Target, the catalytic subunit of molybdopterin synthase from Desulfuromonadales (possibly one domain of it): MVYVVKEPIRPEEMYEKLTKNTAGSVLLHYAVVKETPYNEAGTKGVEYCRNGDMETEMAGIIEQLKNRWQIEDALLIRRLGCLKTGEIISLIAVSSPNSADAFEACQYGISLLKKMTTFVKKERCGE

Starting binder, a nanobody: QVQLQESGGGLVQAGSSLRLACAATGSTSNIALMGWYRQAPGKQRGMVAIITRDGTATYADSVKGRFTISRDNAKNTVYLQMNSLKPEDTATYYCHALSLYYYGRGVDTTSYWGQGTQVTVSS

Here is the predicted structure of the unmutated complex.
């Protein structure tokens, strides 16, 4: 399942949506907005924007994970708009019968998320 | 339902070329991605190349510069041109189609797979 939202990400909601009937291991990873030195002069957030068909790109990532490791379910969500320091930009959730596959799939999924071309960071938003 | 029909596999020598084709029939309007996965004996299935409806292609690092994926949207067909084949490319190649279904704020997916075509590259 793939989500692209403008509201804050709720990790508990994502955990509840993840299928984990036969899984013994669940891994969630959050990417959050961090403060940078260039943002000190009154800038309150960072804007994240759509640059194409995010849903297709994210669905393709999930499909790669499910076909490479023993994964029961995988879920991706990304947030658009102006985000403040500490807010969740994206979440990947993976359920698996074994911990090694959950960690490997999650790590690979994070690397693909970082290379996405349909999701872009713009500098500076809000006050 | 989507049905996928593959063609073009075979036995060739290293350095040769092959062209795979996969035609999709049935409920094709929701197909957002098509592509090729491969599985060698004792290995997990891995992505080779995928292409979006608008023609954006993504390749596994091991095939970049040697393989080219293309799509004919009028025929719902994807092609994989495989050049400079190596023994390491030996695998069963599976056509894949990914359909997207939009629900409110979420997207669900359905995968369709071909039966596979064998590619064998001898040294």

The site comprises helical target residues from E55 to R68, the strand M1 to Y3, and loop residues G52, D53 and T117. Each chain is numbered sequentially, without an antibody numbering scheme. All structures and binding outcomes here come from computation and are not laboratory measurements.

Every edit is to the binder, and each trial is compared with the baseline, the best design up to that point.

## Trial 1

What follows from L to F at position 33, R to K at 105 and S to T at 111?

Prediction: Binding is greatly reduced. In the baseline, L33 in CDR1 rests against target T56, while in CDR3, R105 forms a salt bridge with target E7 and S111 hydrogen-bonds to target E63. The variant cannot be placed reliably, so no single edit can be blamed.

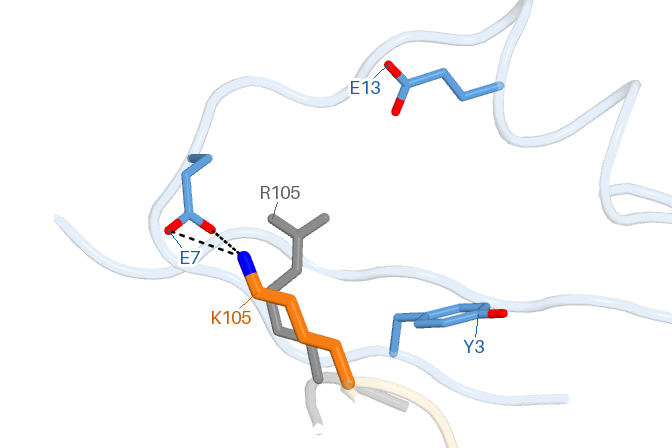
R to K at position 105 near target Y3, E7 and E13, with the old side chain gray, the new one orange and target residues blue. Only one of the repeated predictions is pictured each time, with dashes for its possible hydrogen bonds; some don't hold up in repeat predictions, and the text doesn't count them.

## Trial 2

How does the binder fare with R to S at position 105 and T to Y at 109?

Prediction: Binding is essentially unchanged, and the baseline stays. S105 gives up the salt bridge and only grazes target Y3. In CDR3, Y109 packs against target A59 and I62, which threonine hardly reaches, and framework Q44 gains a hydrogen bond to the backbone of target R68. Gains and losses may cancel.

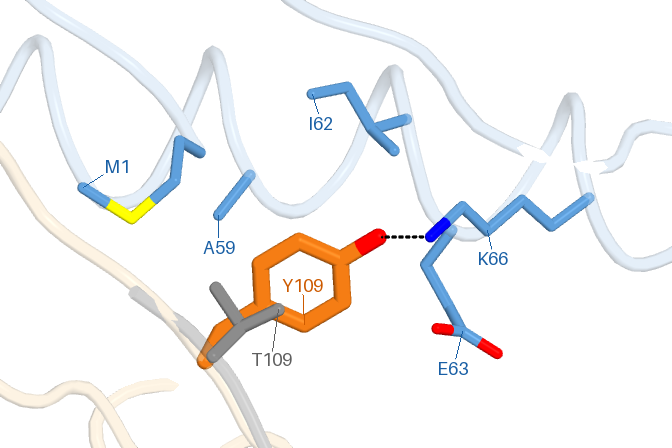
T to Y at position 109, with target A59, I62, E63 and K66.

## Trial 3

What about L to F at position 33, R to I at 105 and G to A at 106?

Prediction: The variant scores far below the baseline. F33 extends from target T56 to G60, I105 trades the salt bridge for packing on target Y3, and A106 presses on target M1 and Y3. Framework M47 loses target Q64. The added bulk may shift the binder's seating.

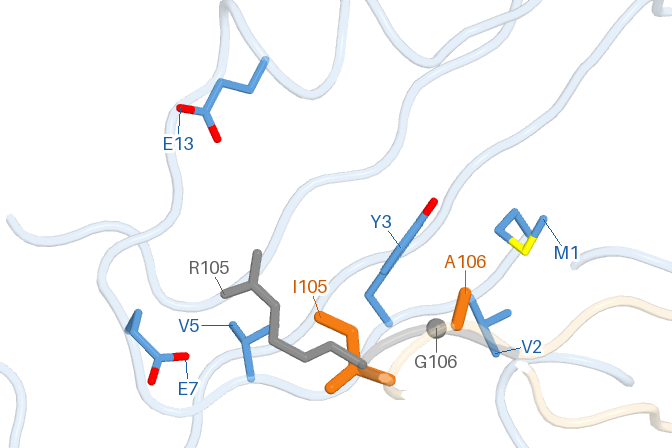
R to I at position 105 and G to A at 106, with target M1, V2, Y3 and E7.

## Trial 4

What is the effect of L to E at position 33, L to P at 100 and Y to R at 102?

Prediction: The design ranks far worse, with no dependable placement. The original side chains pack on target E55, T56 and A59. Charges replacing hydrophobic groups could disrupt that patch, as could a proline constraining CDR3.

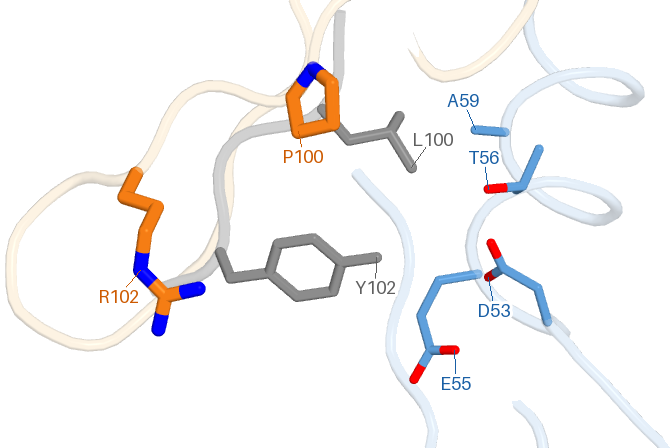
L to P at position 100 and Y to R at 102, overlaid on the baseline pose with target D53, E55, T56 and A59.

## Trial 5

How do T to S at position 52, T to F at 109 and S to N at 111 compare with the baseline?

Prediction: They rank about level and are not kept. Position 52, in CDR2, still just brushes target T56. F109 packs on target A59 and I62, and N111 preserves the hydrogen bond to target E63. Binder L98 and Y102 lose their packing on target E63 and E55 respectively, perhaps offsetting the ring's contribution.

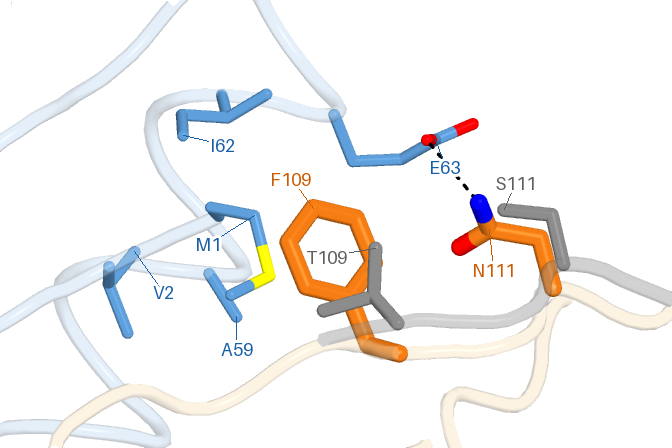
T to F at position 109 and S to N at 111, with target A59, I62 and E63.

## Trial 6

What happens with G to N at position 106 and S to T at 111?

Prediction: Binding is sharply reduced. T111 still hydrogen-bonds to target E63, but binder H96 loses its packing there. N106 skims only target Y3, binder V107 loses its backbone hydrogen bond to target V2, and binder D108 leaves target M1. Glycine may permit a loop shape needed to meet this strand.

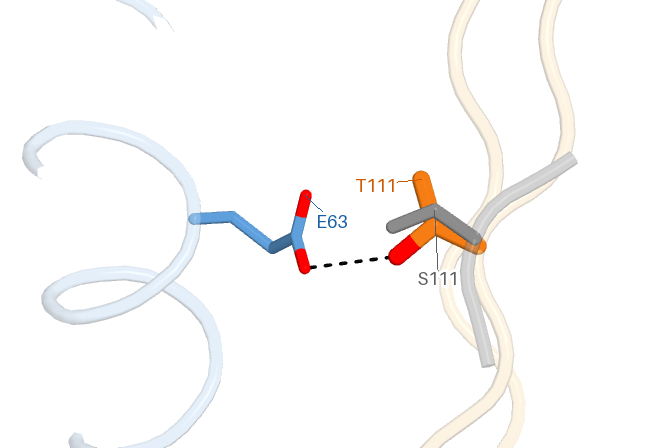
S to T at position 111, with target E63.

## Trial 7

Where do T to Y at position 109 and S to A at 111 leave the design?

Prediction: Binding is improved, and this becomes the baseline. Y109 packs along target A59, I62 and E63 and hydrogen-bonds to E63, while A111 gives up serine's bond to that residue. In trial 2, with S111 present, Y109 lacks this bond. Alanine may free the glutamate for tyrosine, though those trials also differ at position 105.

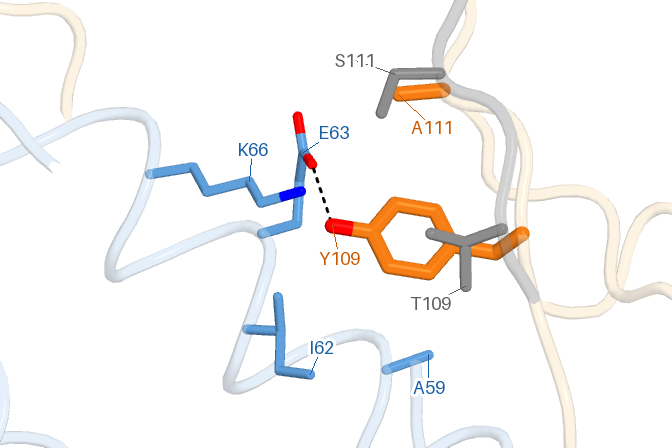
T to Y at position 109 and S to A at 111, with target A59, I62, E63 and K66.

## Trial 8

What comes of A to N at position 32 and V to S at 107?

Prediction: Binding is about the same, so neither edit is adopted. N32, in CDR1, lies against target T56 as alanine does. S107 loses valine's packing on target V2 but keeps the backbone bond to it and the contact with target E55. That bond uses no side-chain atoms, which may explain the tolerance.

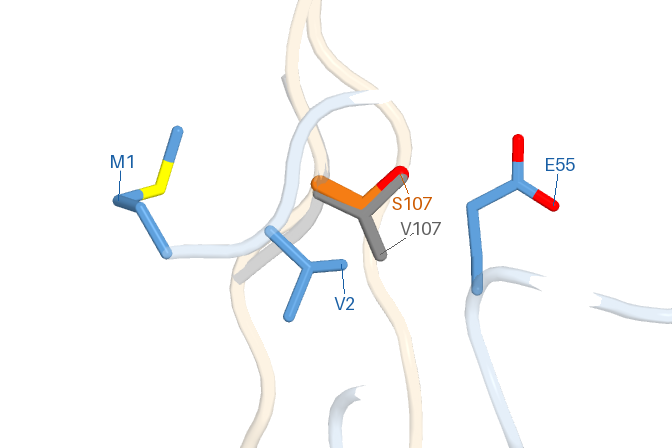
V to S at position 107, with target M1, V2 and E55.

## Trial 9

How does the design respond to A to I at position 32, L to P at 98 and L to E at 100?

Prediction: It is predicted to bind far worse, and its placement is uncertain. In the baseline, A32 meets target T56, L98 covers target A59 and E63, and L100 covers target E55 and T56. Proline may distort CDR3, and glutamate may be repelled by target E55.

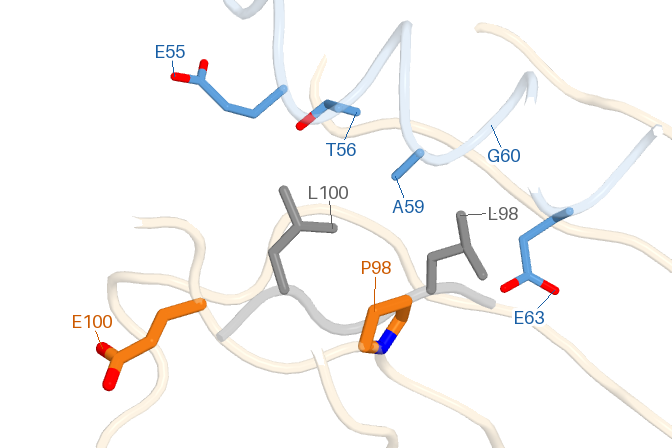
L to P at position 98 and L to E at 100, with target E55, T56, A59 and E63.

## Trial 10

What results from I to L at position 50, Y to F at 102 and Y to L at 109?

Prediction: The variant falls far below the baseline. Position 50, in CDR2, remains at the fringe of target Q64, and F102 packs more closely on target E55. L109 holds target A59 and I62 but cannot hydrogen-bond to E63, a plausible cost. Framework R45 also loses its hydrogen bond to target N67.

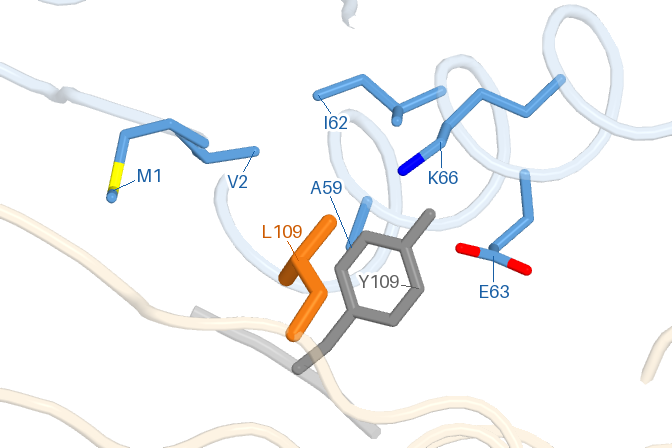
Y to L at position 109, with target A59, I62, E63 and K66.

## Trial 11

What do A to G at position 32, Y to N at 101 and R to S at 105 do together?

Prediction: The design ranks better, and all three edits carry forward. G32 draws back from target T56, and position 101 makes no lasting contact either way. R105 already lacks its salt bridge in this baseline and, like serine, merely brushes target Y3. Binder T52 and Y103 gain packing on target T56 and M1 respectively, while L100 and V107 lose some. The contacts do not clearly explain the gain.

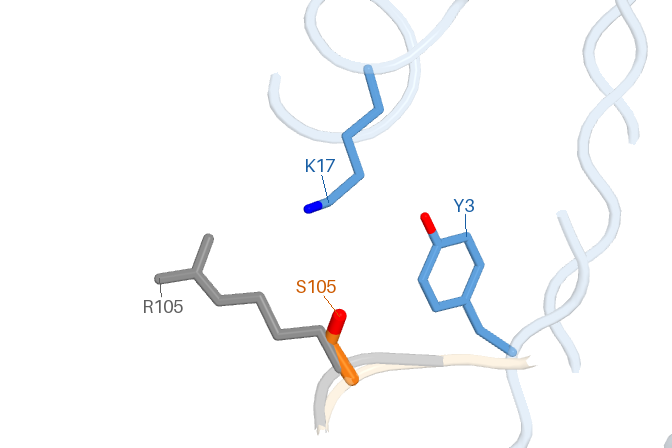
R to S at position 105, with target Y3 and K17.

## Trial 12

What is expected from L to F at position 33, L to I at 98 and A to S at 111?

Prediction: Binding drops steeply. F33 again reaches target G60, and I98 keeps target A59 but loses E63. Binder S111 and H96 gain hydrogen bonds to that glutamate, yet framework Y37 and R45 lose target N67, and M47 loses target Q64. That last loss also accompanies F33 in trial 3, suggesting the ring may lever the framework away.

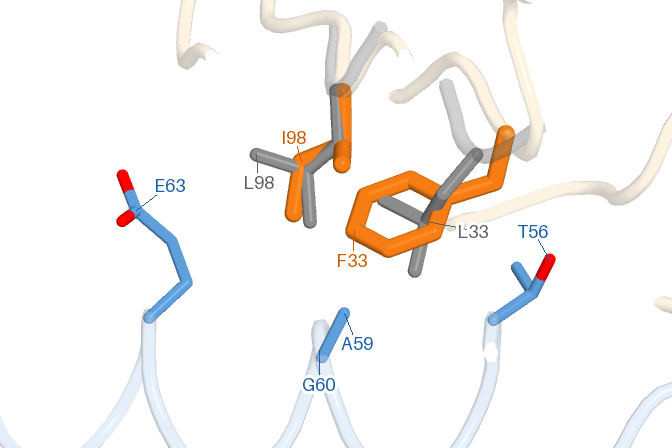
L to F at position 33 and L to I at 98, with target T56, A59, G60 and E63.

## Trial 13

How does the binder rank with T to S at position 52, S to D at 105 and Y to F at 109?

Prediction: It ranks worse. S52 loosens the contact with target T56, while D105 packs on target Y3 and forms a salt bridge with target K17. F109 retains target A59 and I62 but loses the hydrogen bonds to the side chain and backbone of E63. The missing hydroxyl is a likely cost, though it is not tested alone.

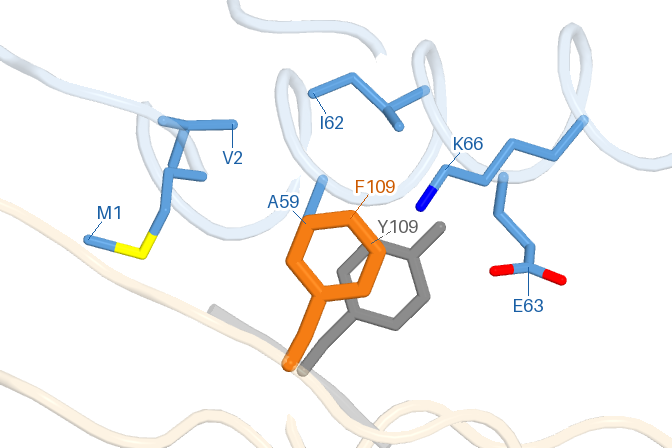
Y to F at position 109, with target A59, I62, E63 and K66.

## Trial 14

What about T to Y at position 52 and L to M at both 98 and 100?

Prediction: Binding is effectively unchanged, and the baseline stands. All three keep their earlier contacts, with Y52 adding target E57 and M98 adding target G60. Flexible, nonpolar methionine seems a fair substitute for leucine along this helix.

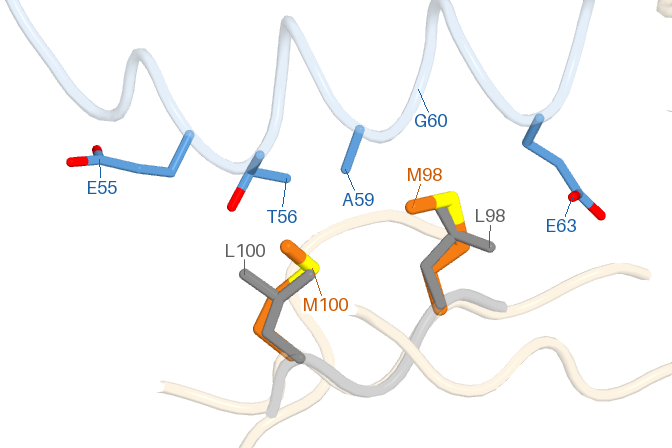
L to M at positions 98 and 100, with target E55, T56, A59, G60 and E63.

## Trial 15

What follows from G to M at position 106 and Y to N at 109?

Prediction: The variant scores far lower. M106 packs on target Y3, but binder Y103 and D108 both lose target M1. N109 keeps target A59 and a hydrogen bond to E63, while losing I62 and the bond to E63's backbone. Either a displaced loop or the missing ring could be responsible.

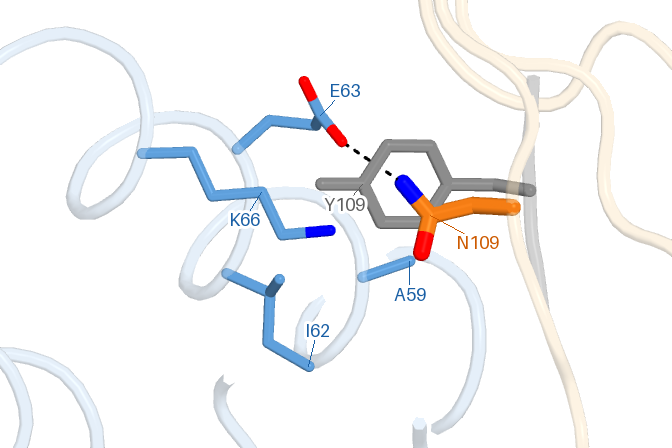
Y to N at position 109, with target A59, I62, E63 and K66.

## Trial 16

How do D to G at position 54, V to L at 107 and Y to W at 109 fare?

Prediction: Binding is much reduced, and no trustworthy pose emerges. In the baseline, D54 in CDR2 only skirts target G52 and D53, whereas V107 and Y109 grip the target's strand and helix. Enlarging both may crowd the interface, and tryptophan lacks tyrosine's hydroxyl.

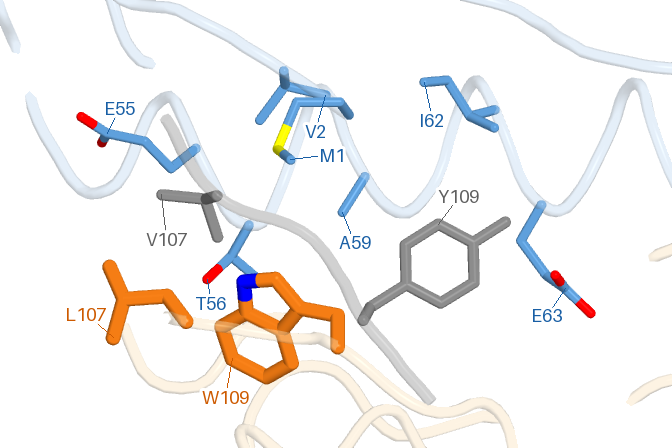
V to L at position 107 and Y to W at 109, overlaid on the baseline pose with target V2, E55, A59, I62 and E63.

## Trial 17

What is the effect of G to S at position 32 and V to I at 107?

Prediction: The design is predicted to bind worse. S32 gains packing and a hydrogen bond with target T56, and I107 keeps valine's contacts with target V2 and E55. Binder L100 regains target E55, but framework Q44 loses its bond to the backbone of target R68. The local contacts leave the decline unexplained.

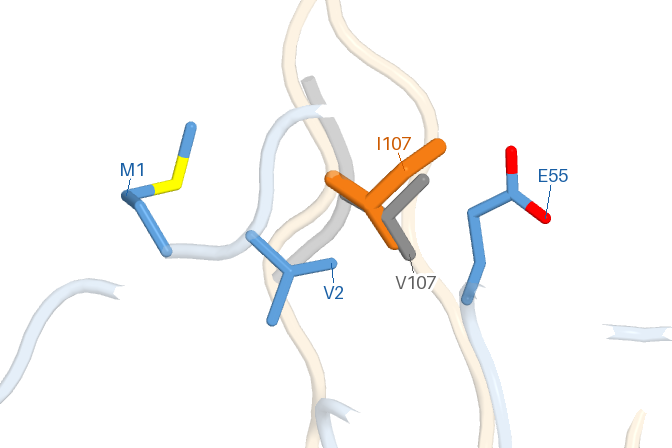
V to I at position 107, with target M1, V2 and E55.

## What this target wants from a binder

The best design comes from trial 11 and carries G32, N101, S105, Y109 and A111. It ranks far better than the start, with a confidently predicted interface.

Final sequence: QVQLQESGGGLVQAGSSLRLACAATGSTSNIGLMGWYRQAPGKQRGMVAIITRDGTATYADSVKGRFTISRDNAKNTVYLQMNSLKPEDTATYYCHALSLNYYGSGVDYTAYWGQGTQVTVSS

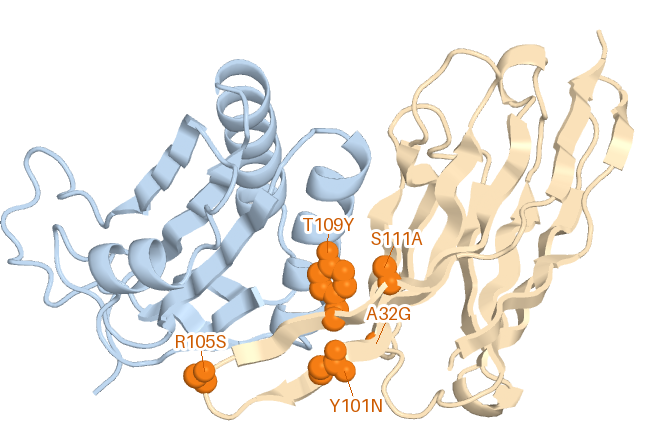
The final complex, target pale blue and binder pale orange, with side chains that differ from the start as orange spheres.

The predictions favor tyrosine at binder position 109, with a ring to cover target A59 and I62 and a hydroxyl for E63, paired with a small alanine at 111. They favor nonpolar side chains at 33, 98 and 100 along the helix: leucine throughout, with methionine tolerated at the latter two.

At the target's strand, the favored arrangement is glycine at binder position 106, a backbone bond from V107 to target V2, and binder Y103 and D108 against target M1. Framework Y37, Q44, R45, M47 and W113 hold target Q64, N67 and R68. The best design needs no salt bridge from position 105.

The predictions argue against phenylalanine at 33, replacing G106 or Y109, threonine at 111, and proline or charge in the helix-facing hydrophobic patch. Each is tested only alongside other edits, so these cautions are inferences. Extra local contacts often bring no predicted benefit, especially when the framework or strand contacts slip.